Minibinder design against a Chloroflexota flavodoxin domain-containing protein

Target sequence: MAQNVLVVYGTSSGSTAEVAQTIAQELQAAGAVVETRPLAQVTDLAAYDLVIIGAPMILGWQRSATNFVAKHQQALSGKRVALFMTCYSLTKADEGGVMGIPVVLDPARATAPKNPAHLSRTEKYALPSAYLGPVLKKAPQVKPVSVAFFGGKVDYSKLNPLAWLFVKLAIRAKAGDFRNWEAIKAWARGLLV

Starting binder: MFKELKEKGFTLFEIIAIAMYEAIKGGEEYDPDEKFEDILDEIENWDEETSEKLNDFFFYLLDLFEEEGFDPEDKDDVLKALDKALELLKERR

Modelled complex:
Amino acid sequence: MAQNVLVVYGTSSGSTAEVAQTIAQELQAAGAVVETRPLAQVTDLAAYDLVIIGAPMILGWQRSATNFVAKHQQALSGKRVALFMTCYSLTKADEGGVMGIPVVLDPARATAPKNPAHLSRTEKYALPSAYLGPVLKKAPQVKPVSVAFFGGKVDYSKLNPLAWLFVKLAIRAKAGDFRNWEAIKAWARGLLV
Amino acid sequence: MFKELKEKGFTLFEIIAIAMYEAIKGGEEYDPDEKFEDILDEIENWDEETSEKLNDFFFYLLDLFEEEGFDPEDKDDVLKALDKALELLKERR
């Protein structure tokens, strides 16, 4: 039987929606039956064997994504779940996973801390454990089979005022497209059983 | 305070800039229309010590969004978080 996959996404600028669409295309090419929907359009998860949920990570994972996982955690607990975050900063740390959850870091984006014994606040903010921990705390029934952290697209013209100031002044991210399509596609293919 | 500025027609960008000034400079009166371009130029040229205070302010905001369940994409939640972050910083001074 073909796997029934839902790819659910949140997006602010559209760039994360494009990641979700690419994931869906890879899974369809591998023989899955895939639906791709924005978070707000999904109310029933019963039909799906695998649910993939992705959204931007700037000032916390997009709140609609966290709320979706928390709201549906009972239904999700009986399914294979994968999460992805598009982020502007990613601190490379050998954490052995996050609370027992396997994590995948985009090698093109992950940056080793300047001093591994004394991480800066900005480096701590961008740890996979810092990104994922609050989500799992709000949805303790959900045990993802994989969580991926990909580079995002930095377009200052599409950031809300608080995010603009944070990314510009605290993160100091360069504008550009940092999405690693090879890593995204490889991760997607690895999710099928 | 910042909710009142929104009612007077200040943009969210201007209100956040005022909050950043309050967090770093403390108690300064200003008209954002008269200093807004100067504020951005000044912030981009802050020395390392002053930039660290700005980072402290952002990370207080991040903690508030998580602790209080505030949504950083919700304008009213941002205003509440700004007020709380300034109160906490003033108490530590």
């Amino acid at each position: 039987m073909a796997q029934n996959v839902l790819v659910v996404y949140g997006t602010s600028s559209g760039s994360t929606a494009e990641v979700a669409q690419t994931i869906a295309q890879e899974l369809q090419a591998a023989g899955a039956v895939v639906e791709t929907r924005p978070l707000a359009q999904v109310t029933d998860l019963a039909a799906y064997d695998l649910v993939i949920i992705g959204a931007p990570m700037i000032l916390g994972w997009q709140r609609s994504a966290t709320n979706f996982v928390a709201k549906h955690q009972q239904a999700l607990s009986g399914k294979r779940v994968a999460l992805f975050m598009t982020c502007y900063s990613l601190t490379k740390a050998d954490e052995g996973g996050v609370m027992g959850i396997p994590v995948v870091l985009d090698p093109a984006r992950a940056t080793a801390p300047k001093n591994p014994a004394h991480l800066s606040r900005t480096e701590k903010y961008a740890l996979p454990s810092a990104y994922l921990g609050p989500v799992l705390k709000k949805a303790p029934q959900v045990k993802p089979v994989s969580v991926a952290f990909f580079g995002g697209k930095v377009d200052y013209s599409k950031l809300n005022p608080l995010a603009w100031l944070f990314v510009k002044l605290a993160i100091r991210a360069k504008a550009g497209d940092f999405r690693n399509w090879e890593a995204i596609k490889a991760w997607a293919r690895g999710l099928l059983v | 305070m910042f909710k009142e500025l929104k009612e007077k027609g200040f943009t969210l960008f201007e209100i956040i800039a005022i909050a950043m000034y309050e967090a770093i400079k403390g108690g300064e009166e200003y008209d954002p229309d008269e200093k807004f371009e100067d504020i951005l130029d000044e912030i981009e040229n802050w020395d390392e010590e002053t930039s660290e205070k700005l980072n402290d302010f952002f990370f207080y905001l991040l903690d508030l969004f998580e602790e209080e369940g505030f949504d950083p994409e919700d304008k009213d939640d941002v205003l509440k978080a700004l007020d709380k972050a300034l109160e906490l910083l003033k108490e530590r001074r």

All structures and outcomes described here came from model predictions, and none from experiment.

Variant 1. Phe58Leu/Phe65Leu changed two aromatics in binder helix 4. Phe58 had rested against target Leu165, Phe166 and Ala170, while Phe65 touched target Leu162 and made a backbone hydrogen bond to Arg63. Computed binding held about level, and the starting design remained the baseline. Leu58 met target Leu169 and Ala170, and Leu65 only grazed Leu162. New contacts from binder helix 2 may have offset the smaller side chains.

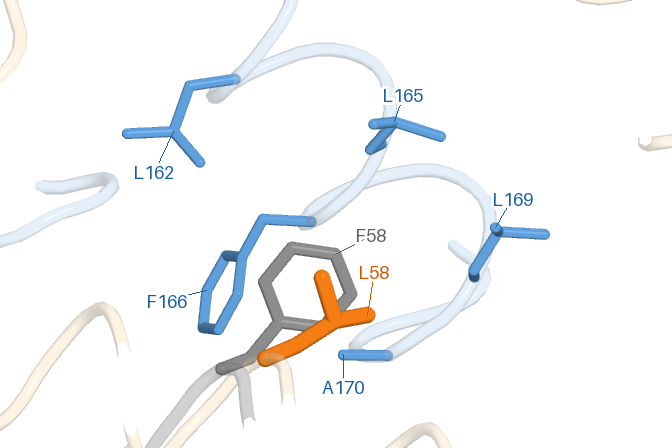
Phe58Leu is shown with target Leu165, Phe166, Leu169 and Ala170, with the old side chain gray, the new one orange and the target's residues blue. Each close-up shows one of several predicted models, with close polar atoms joined by dashes; the text counts only contacts that most of the models share.

Variant 2. Glu66Gly/Glu73Arg replaced a helix 4 glutamate lying against target Pro134 and a loop glutamate hydrogen-bonded to target Gln62. Computed binding went down sharply. No reliable pose emerged, so the cause was uncertain. Glycine may have loosened the helix, or the added positive charge may have been unwelcome near target Arg63.

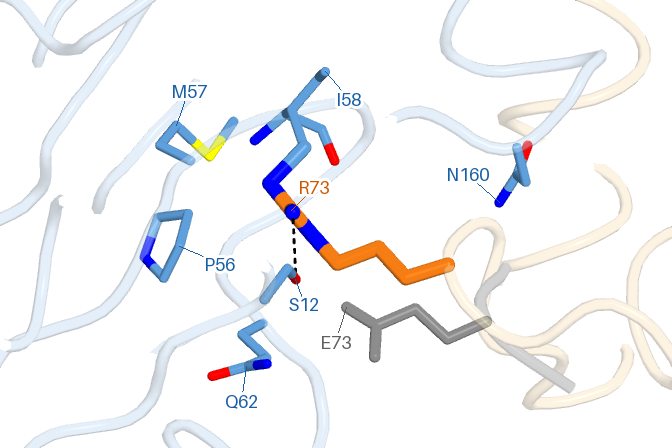
Glu73Arg is shown with target Ser12, Gln62 and Asn160.

Variant 3. Asp71Lys/Val78Tyr altered a loop residue touching target Arg63 and a helix 5 residue touching target Leu162. Computed binding went down. The binder took a different pose, in which neither new residue kept a consistent contact. Lysine could have been repelled by the arginine, and tyrosine may have been too large for the valine's space.

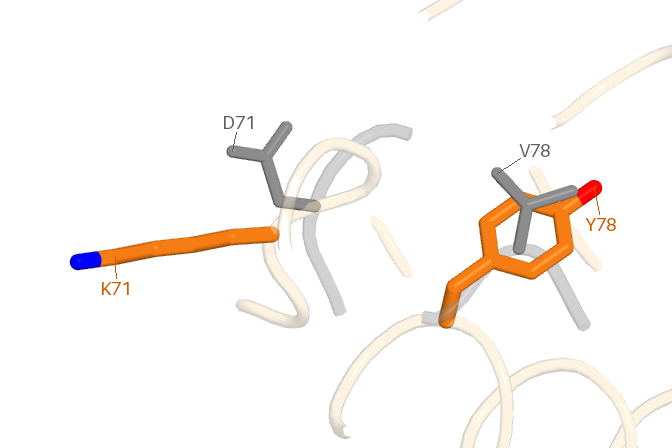
Asp71Lys/Val78Tyr is shown with the old binder laid onto the new pose and no target residue near enough to draw.

Variant 4. In Phe13Leu/Phe70Pro, the first phenylalanine, in helix 2, had covered target Pro161, Trp164 and Leu165, and the second, in a loop, had brushed Arg63. The pair sent computed binding down. The pose shifted, leaving Leu13 without a lasting contact, while the Pro70 backbone hydrogen-bonded to target Arg63. Lost nonpolar surface or a stiffer loop could have been responsible.

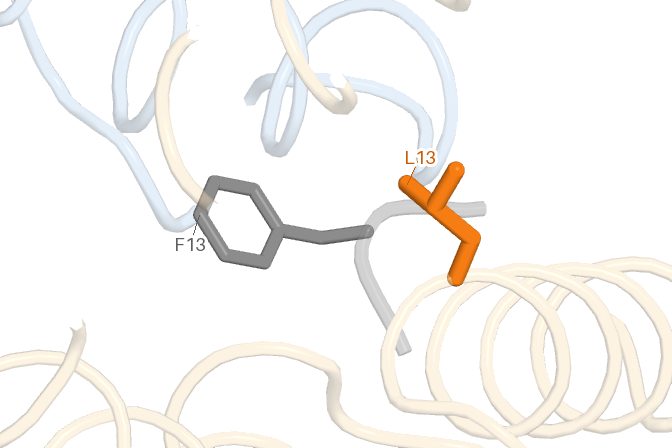
Phe13Leu is shown with the old binder laid onto the new pose and no target residue within drawing range.

Variant 5. Asn55Phe/Leu62Phe put two rings on helix 4. Asn55 had only skimmed target Thr122, Leu169 and Ala170, whereas Leu62 sat against target Leu59, Tyr125 and Phe166. Computed binding fell. In a shifted pose, Phe55 reached target Thr122, Tyr125, Phe166, Ala170 and Ile171, but Phe62 kept only Leu59. Two rigid rings may have been more than this face could accommodate.

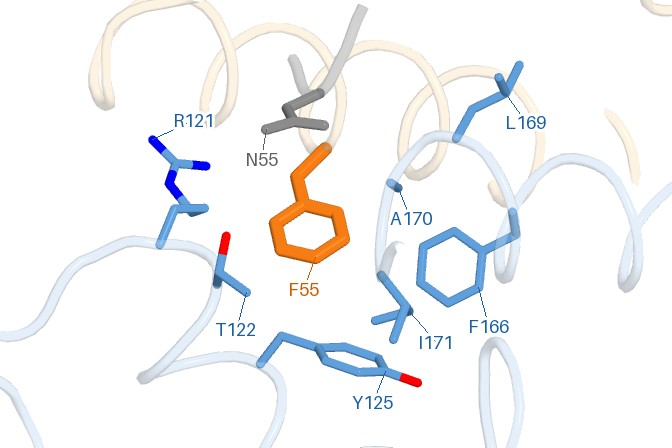
Asn55Phe is shown with target Thr122, Tyr125, Phe166, Ala170 and Ile171.

Variant 6. Ile16Val/Met20Arg changed helix 2, where Ile16 had touched target Pro161, Leu162 and Leu165, and Met20 had touched Leu165. The result was a steep drop in computed binding. The binder moved, and neither replacement engaged the target steadily. A charged arginine probably suited this leucine-rich patch poorly, though valine's shorter reach could also have contributed.

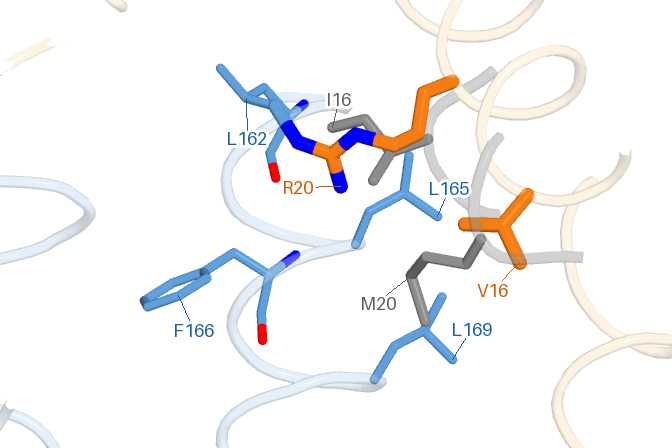
Ile16Val/Met20Arg is shown with target Leu162, Leu165, Phe166 and Leu169, the old binder laid onto the new pose.

Variant 7. Phe13Tyr/Phe58Ser replaced the ring on target Pro161, Trp164 and Leu165 and the ring on target Leu165, Phe166 and Ala170. Computed binding went far down. Tyr13 retained only Pro161, and Ser58 only Phe166. Small, polar serine likely left a hydrophobic hollow unfilled, although its effect was not separated from the tyrosine's.

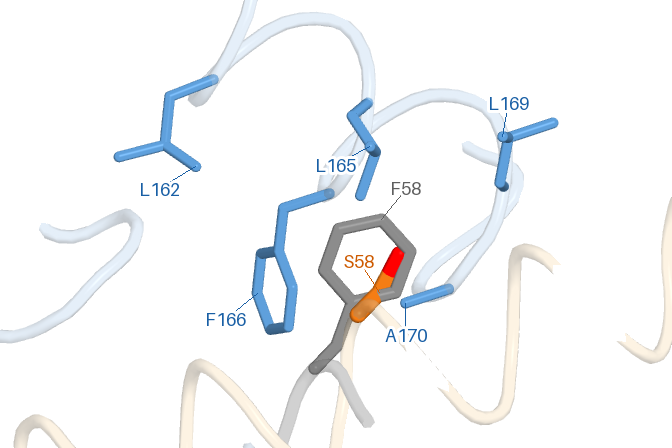
Phe58Ser is shown with target Leu165, Phe166 and Ala170.

Variant 8. Phe59Leu/Pro72Tyr changed a helix 4 ring lying against target Arg121, Thr122 and Tyr125, and a loop proline against target Leu59. Here computed binding declined. The pose shifted, with binder Leu59 keeping Arg121 and Tyr125 but losing Thr122, and Tyr72 still meeting the target's Leu59. Such modest contact changes did not clearly explain the result.

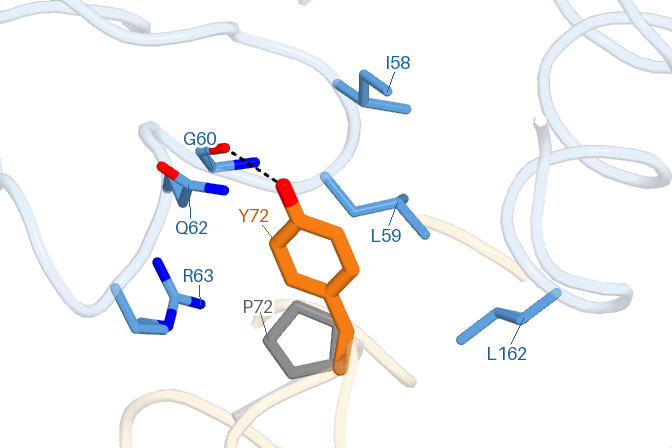
Pro72Tyr is shown with target Leu59, Gln62 and Arg63.

Variant 9. Asp56Thr/Phe58Met replaced the helix 4 aspartate that formed a salt bridge with target Arg121, along with the ring on target Leu165, Phe166 and Ala170. Computed binding dropped heavily. The complex could not be placed with confidence. Since methionine preserved nonpolar character, the lost charge pair was a plausible cause, but a flexible chain may also have replaced the ring poorly.

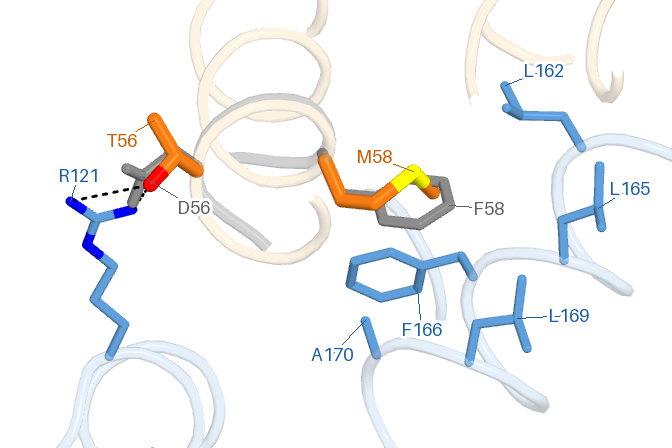
Asp56Thr/Phe58Met is shown with target Arg121, Leu165, Phe166 and Ala170.

Variant 10. Phe58Ile/Leu62Lys altered two helix 4 residues that shared target Phe166, with Phe58 also touching Leu165 and Ala170, and Leu62 touching Leu59 and Tyr125. Computed binding went down. Ile58 kept the ring's partners and added target Leu169, while Lys62 lost Phe166. Placing a charge among nonpolar residues seemed the likelier cost.

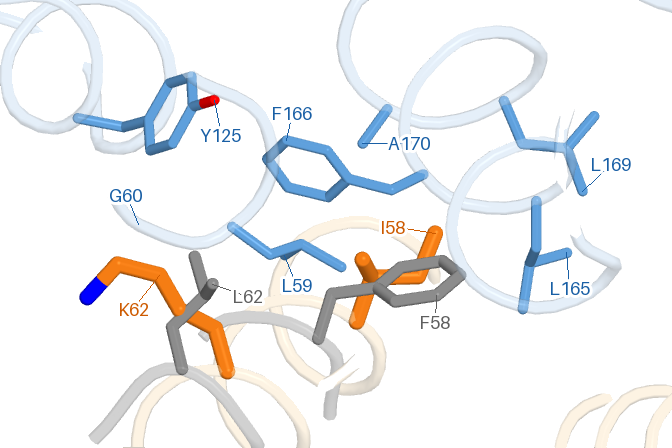
Phe58Ile/Leu62Lys is shown with target Leu59, Tyr125, Leu165, Phe166 and Leu169.

Variant 11. Ile43Ala/Asn55Met changed a helix 3 residue resting on target Leu169 and the asparagine that skimmed target Thr122, Leu169 and Ala170. Computed binding went up, and this design became the baseline. Ala43 hardly reached Leu169, but Met55 settled against target Arg121, Thr122, Tyr125 and Phe166. Binder Glu52 also gained a hydrogen bond to the Arg121 backbone. Methionine probably filled space that asparagine had left open, perhaps more adaptably than phenylalanine in variant 5, though each came with a second substitution.

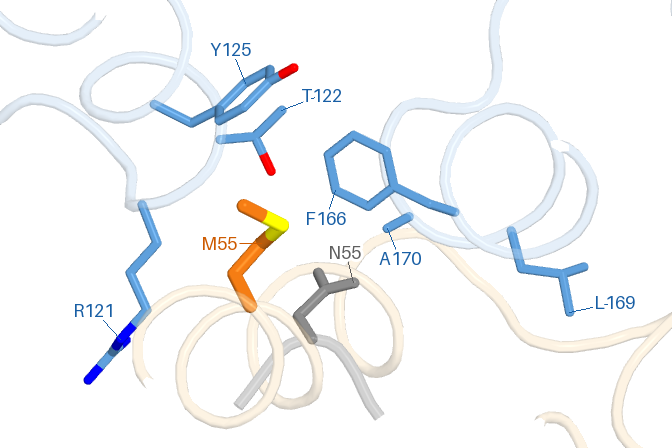
Asn55Met is shown with target Arg121, Thr122, Tyr125 and Phe166.

Variant 12. Asp71Trp/Glu73His replaced two acidic loop residues. In the new baseline, Asp71 just brushed target Arg63, and Glu73 had no regular partner. Computed binding went down by a wide margin. Trp71 lay against target Gln62 and Arg63, and His73 hydrogen-bonded to Asn160, but the pose shifted and binder Phe13 lost its contacts. As in variants 2 and 3, removing negative charge near the arginine may have hurt.

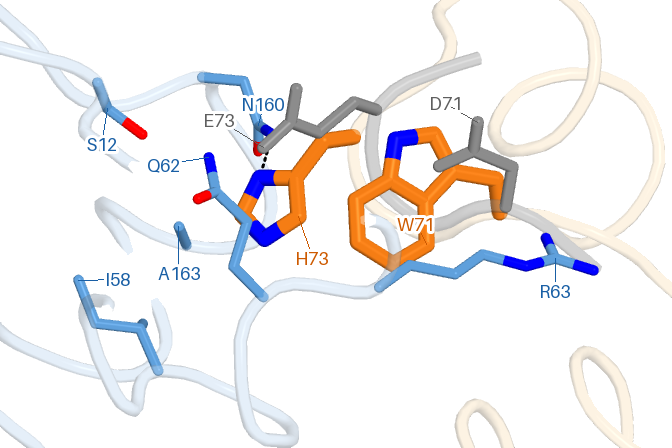
Asp71Trp/Glu73His is shown with target Gln62, Arg63 and Asn160.

Variant 13. Asp33Glu/Phe70Leu lengthened a helix 3 acid that had no steady target contact and replaced a loop residue whose backbone now hydrogen-bonded to target Arg63. Computed binding rose, and both substitutions joined the baseline. Glu33 lay against target Trp164 and formed a salt bridge with Lys168, while Leu70 only grazed Arg63. Glutamate's extra reach may have helped, as may new contacts from binder Met20, Ala23 and Ile24 to target Pro161 and Leu162. Binder Phe13 again lost its contacts, suggesting that they were dispensable.

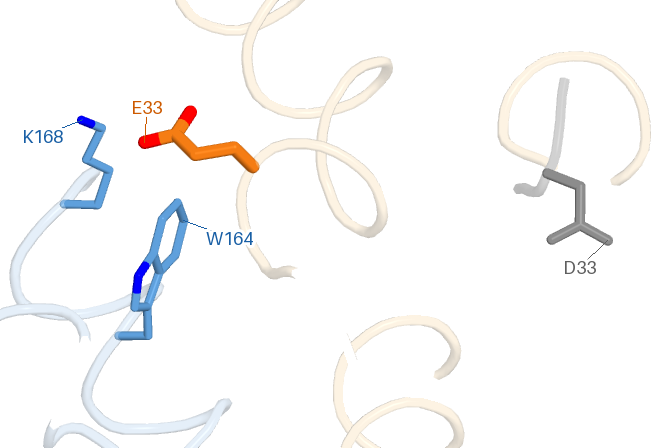
Asp33Glu is shown with target Trp164 and Lys168, the old binder laid onto the new pose.

Variant 14. Leu40Pro/Phe58Arg changed a helix 3 leucine on target Trp164 and Lys168, and the ring now surrounded by target Leu59, Leu162, Leu165, Phe166 and Ala170. A large fall in computed binding followed. In the shifted pose, Pro40 made no steady contact, Arg58 kept only Ala170, and binder Glu33 lost its salt bridge. Proline probably disrupted the helix, and arginine likely fitted the hydrophobic hollow badly.

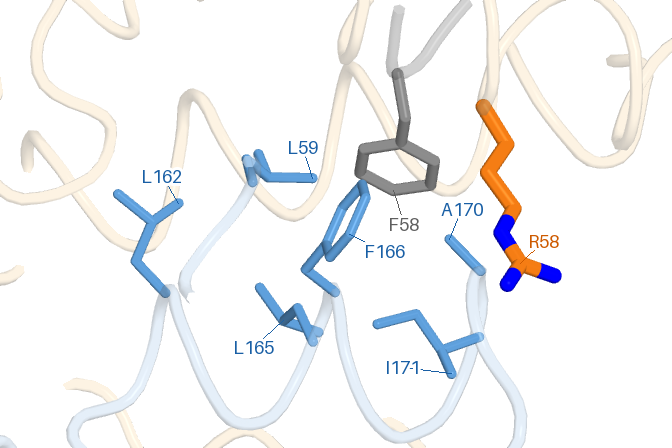
Phe58Arg is shown with target Leu59, Leu162, Leu165, Phe166 and Ala170.

Variant 15. Met20Leu/Phe59Met changed residues that touched target Leu162 and Leu165, and target Tyr125, respectively. Computed binding went up, making this the baseline. Both replacements kept the same partners, and binder Leu40 lost target Lys168, so the contacts did not account for the gain. Leucine may simply have fitted more snugly between the target's leucines.

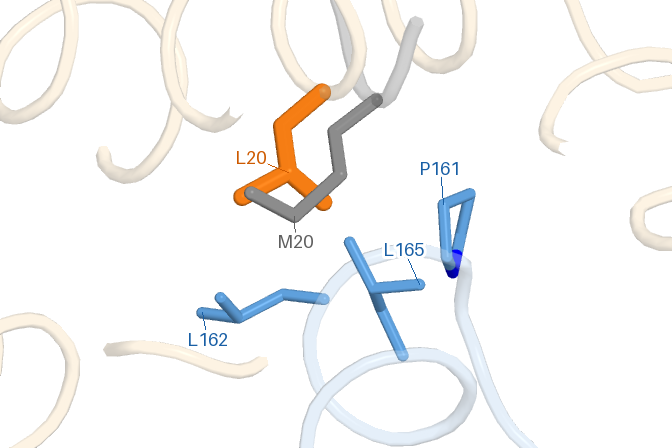
Met20Leu is shown with target Pro161, Leu162 and Leu165.

Variant 16. Leu20Phe/Ala23His enlarged two helix 2 residues, the leucine on target Leu162 and Leu165 and an alanine at the edge of target Pro161. Computed binding went down steeply. Phe20 kept both leucines, and both new rings touched Pro161. The added contacts did not explain the loss, though crowding around the proline was possible.

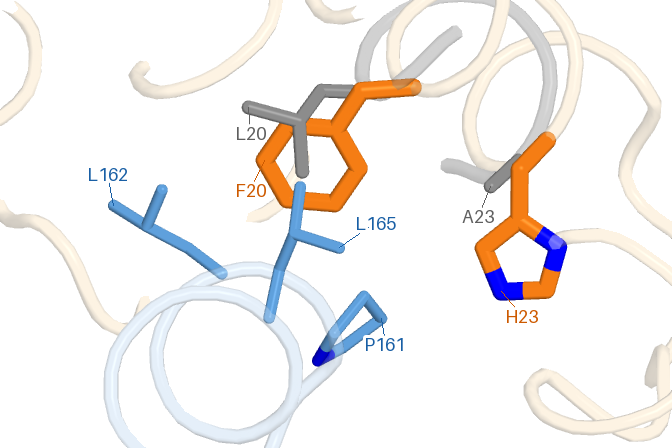
Leu20Phe/Ala23His is shown with target Pro161, Leu162 and Leu165.

The best design was variant 15, which carried Met20Leu/Asp33Glu/Ile43Ala/Asn55Met/Phe59Met/Phe70Leu. Its computed binding was far above that of the starting design, and its interface was predicted with confidence.

Final binder: MFKELKEKGFTLFEIIAIALYEAIKGGEEYDPEEKFEDILDEAENWDEETSEKLMDFFMYLLDLFEEEGLDPEDKDDVLKALDKALELLKERR

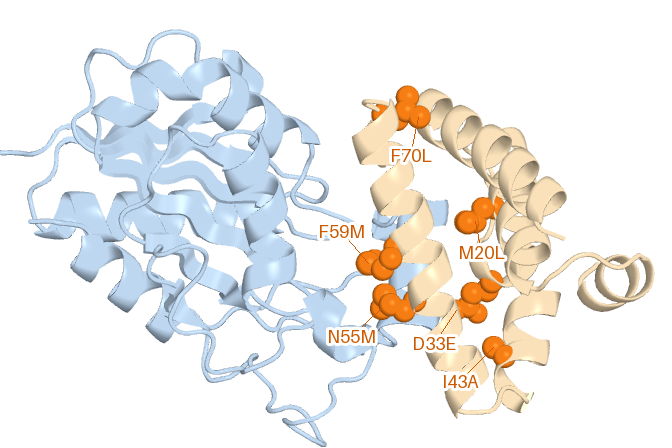
The whole final complex is shown with the target pale blue, the binder pale orange and the side chains that differ from the start as orange spheres.

The predictions favored broad nonpolar cover of the target helix from Pro161 to Ala170. Binder Phe58 sat at its center, where leucine was tolerated in one pairing and variants with isoleucine, methionine, serine or arginine fared worse. Binder Leu20, Phe65 and Val78 met target Leu162, Ile24 and Tyr30 met Pro161, and Leu54 met Leu169. Binder Pro32, Glu33, Phe36 and Leu40 gathered around target Trp164, although the Glu33 salt bridge was absent from the final model. Flexible methionines at binder positions 55 and 59 suited target Tyr125, with binder Leu62 alongside on target Leu59.

At the edges, the predictions favored acids: binder Glu52 and Asp56 at target Arg121, Asp71 at Arg63, and Glu73 at Ser12 and Gln62. They disfavored removing Asp56 or the loop acids, placing positive charge at binder positions 20, 58 or 62, adding rings at 20 and 23, and putting proline or glycine into the contacting helices. Because every substitution was tested in a pair, these preferences at single positions remained inferences.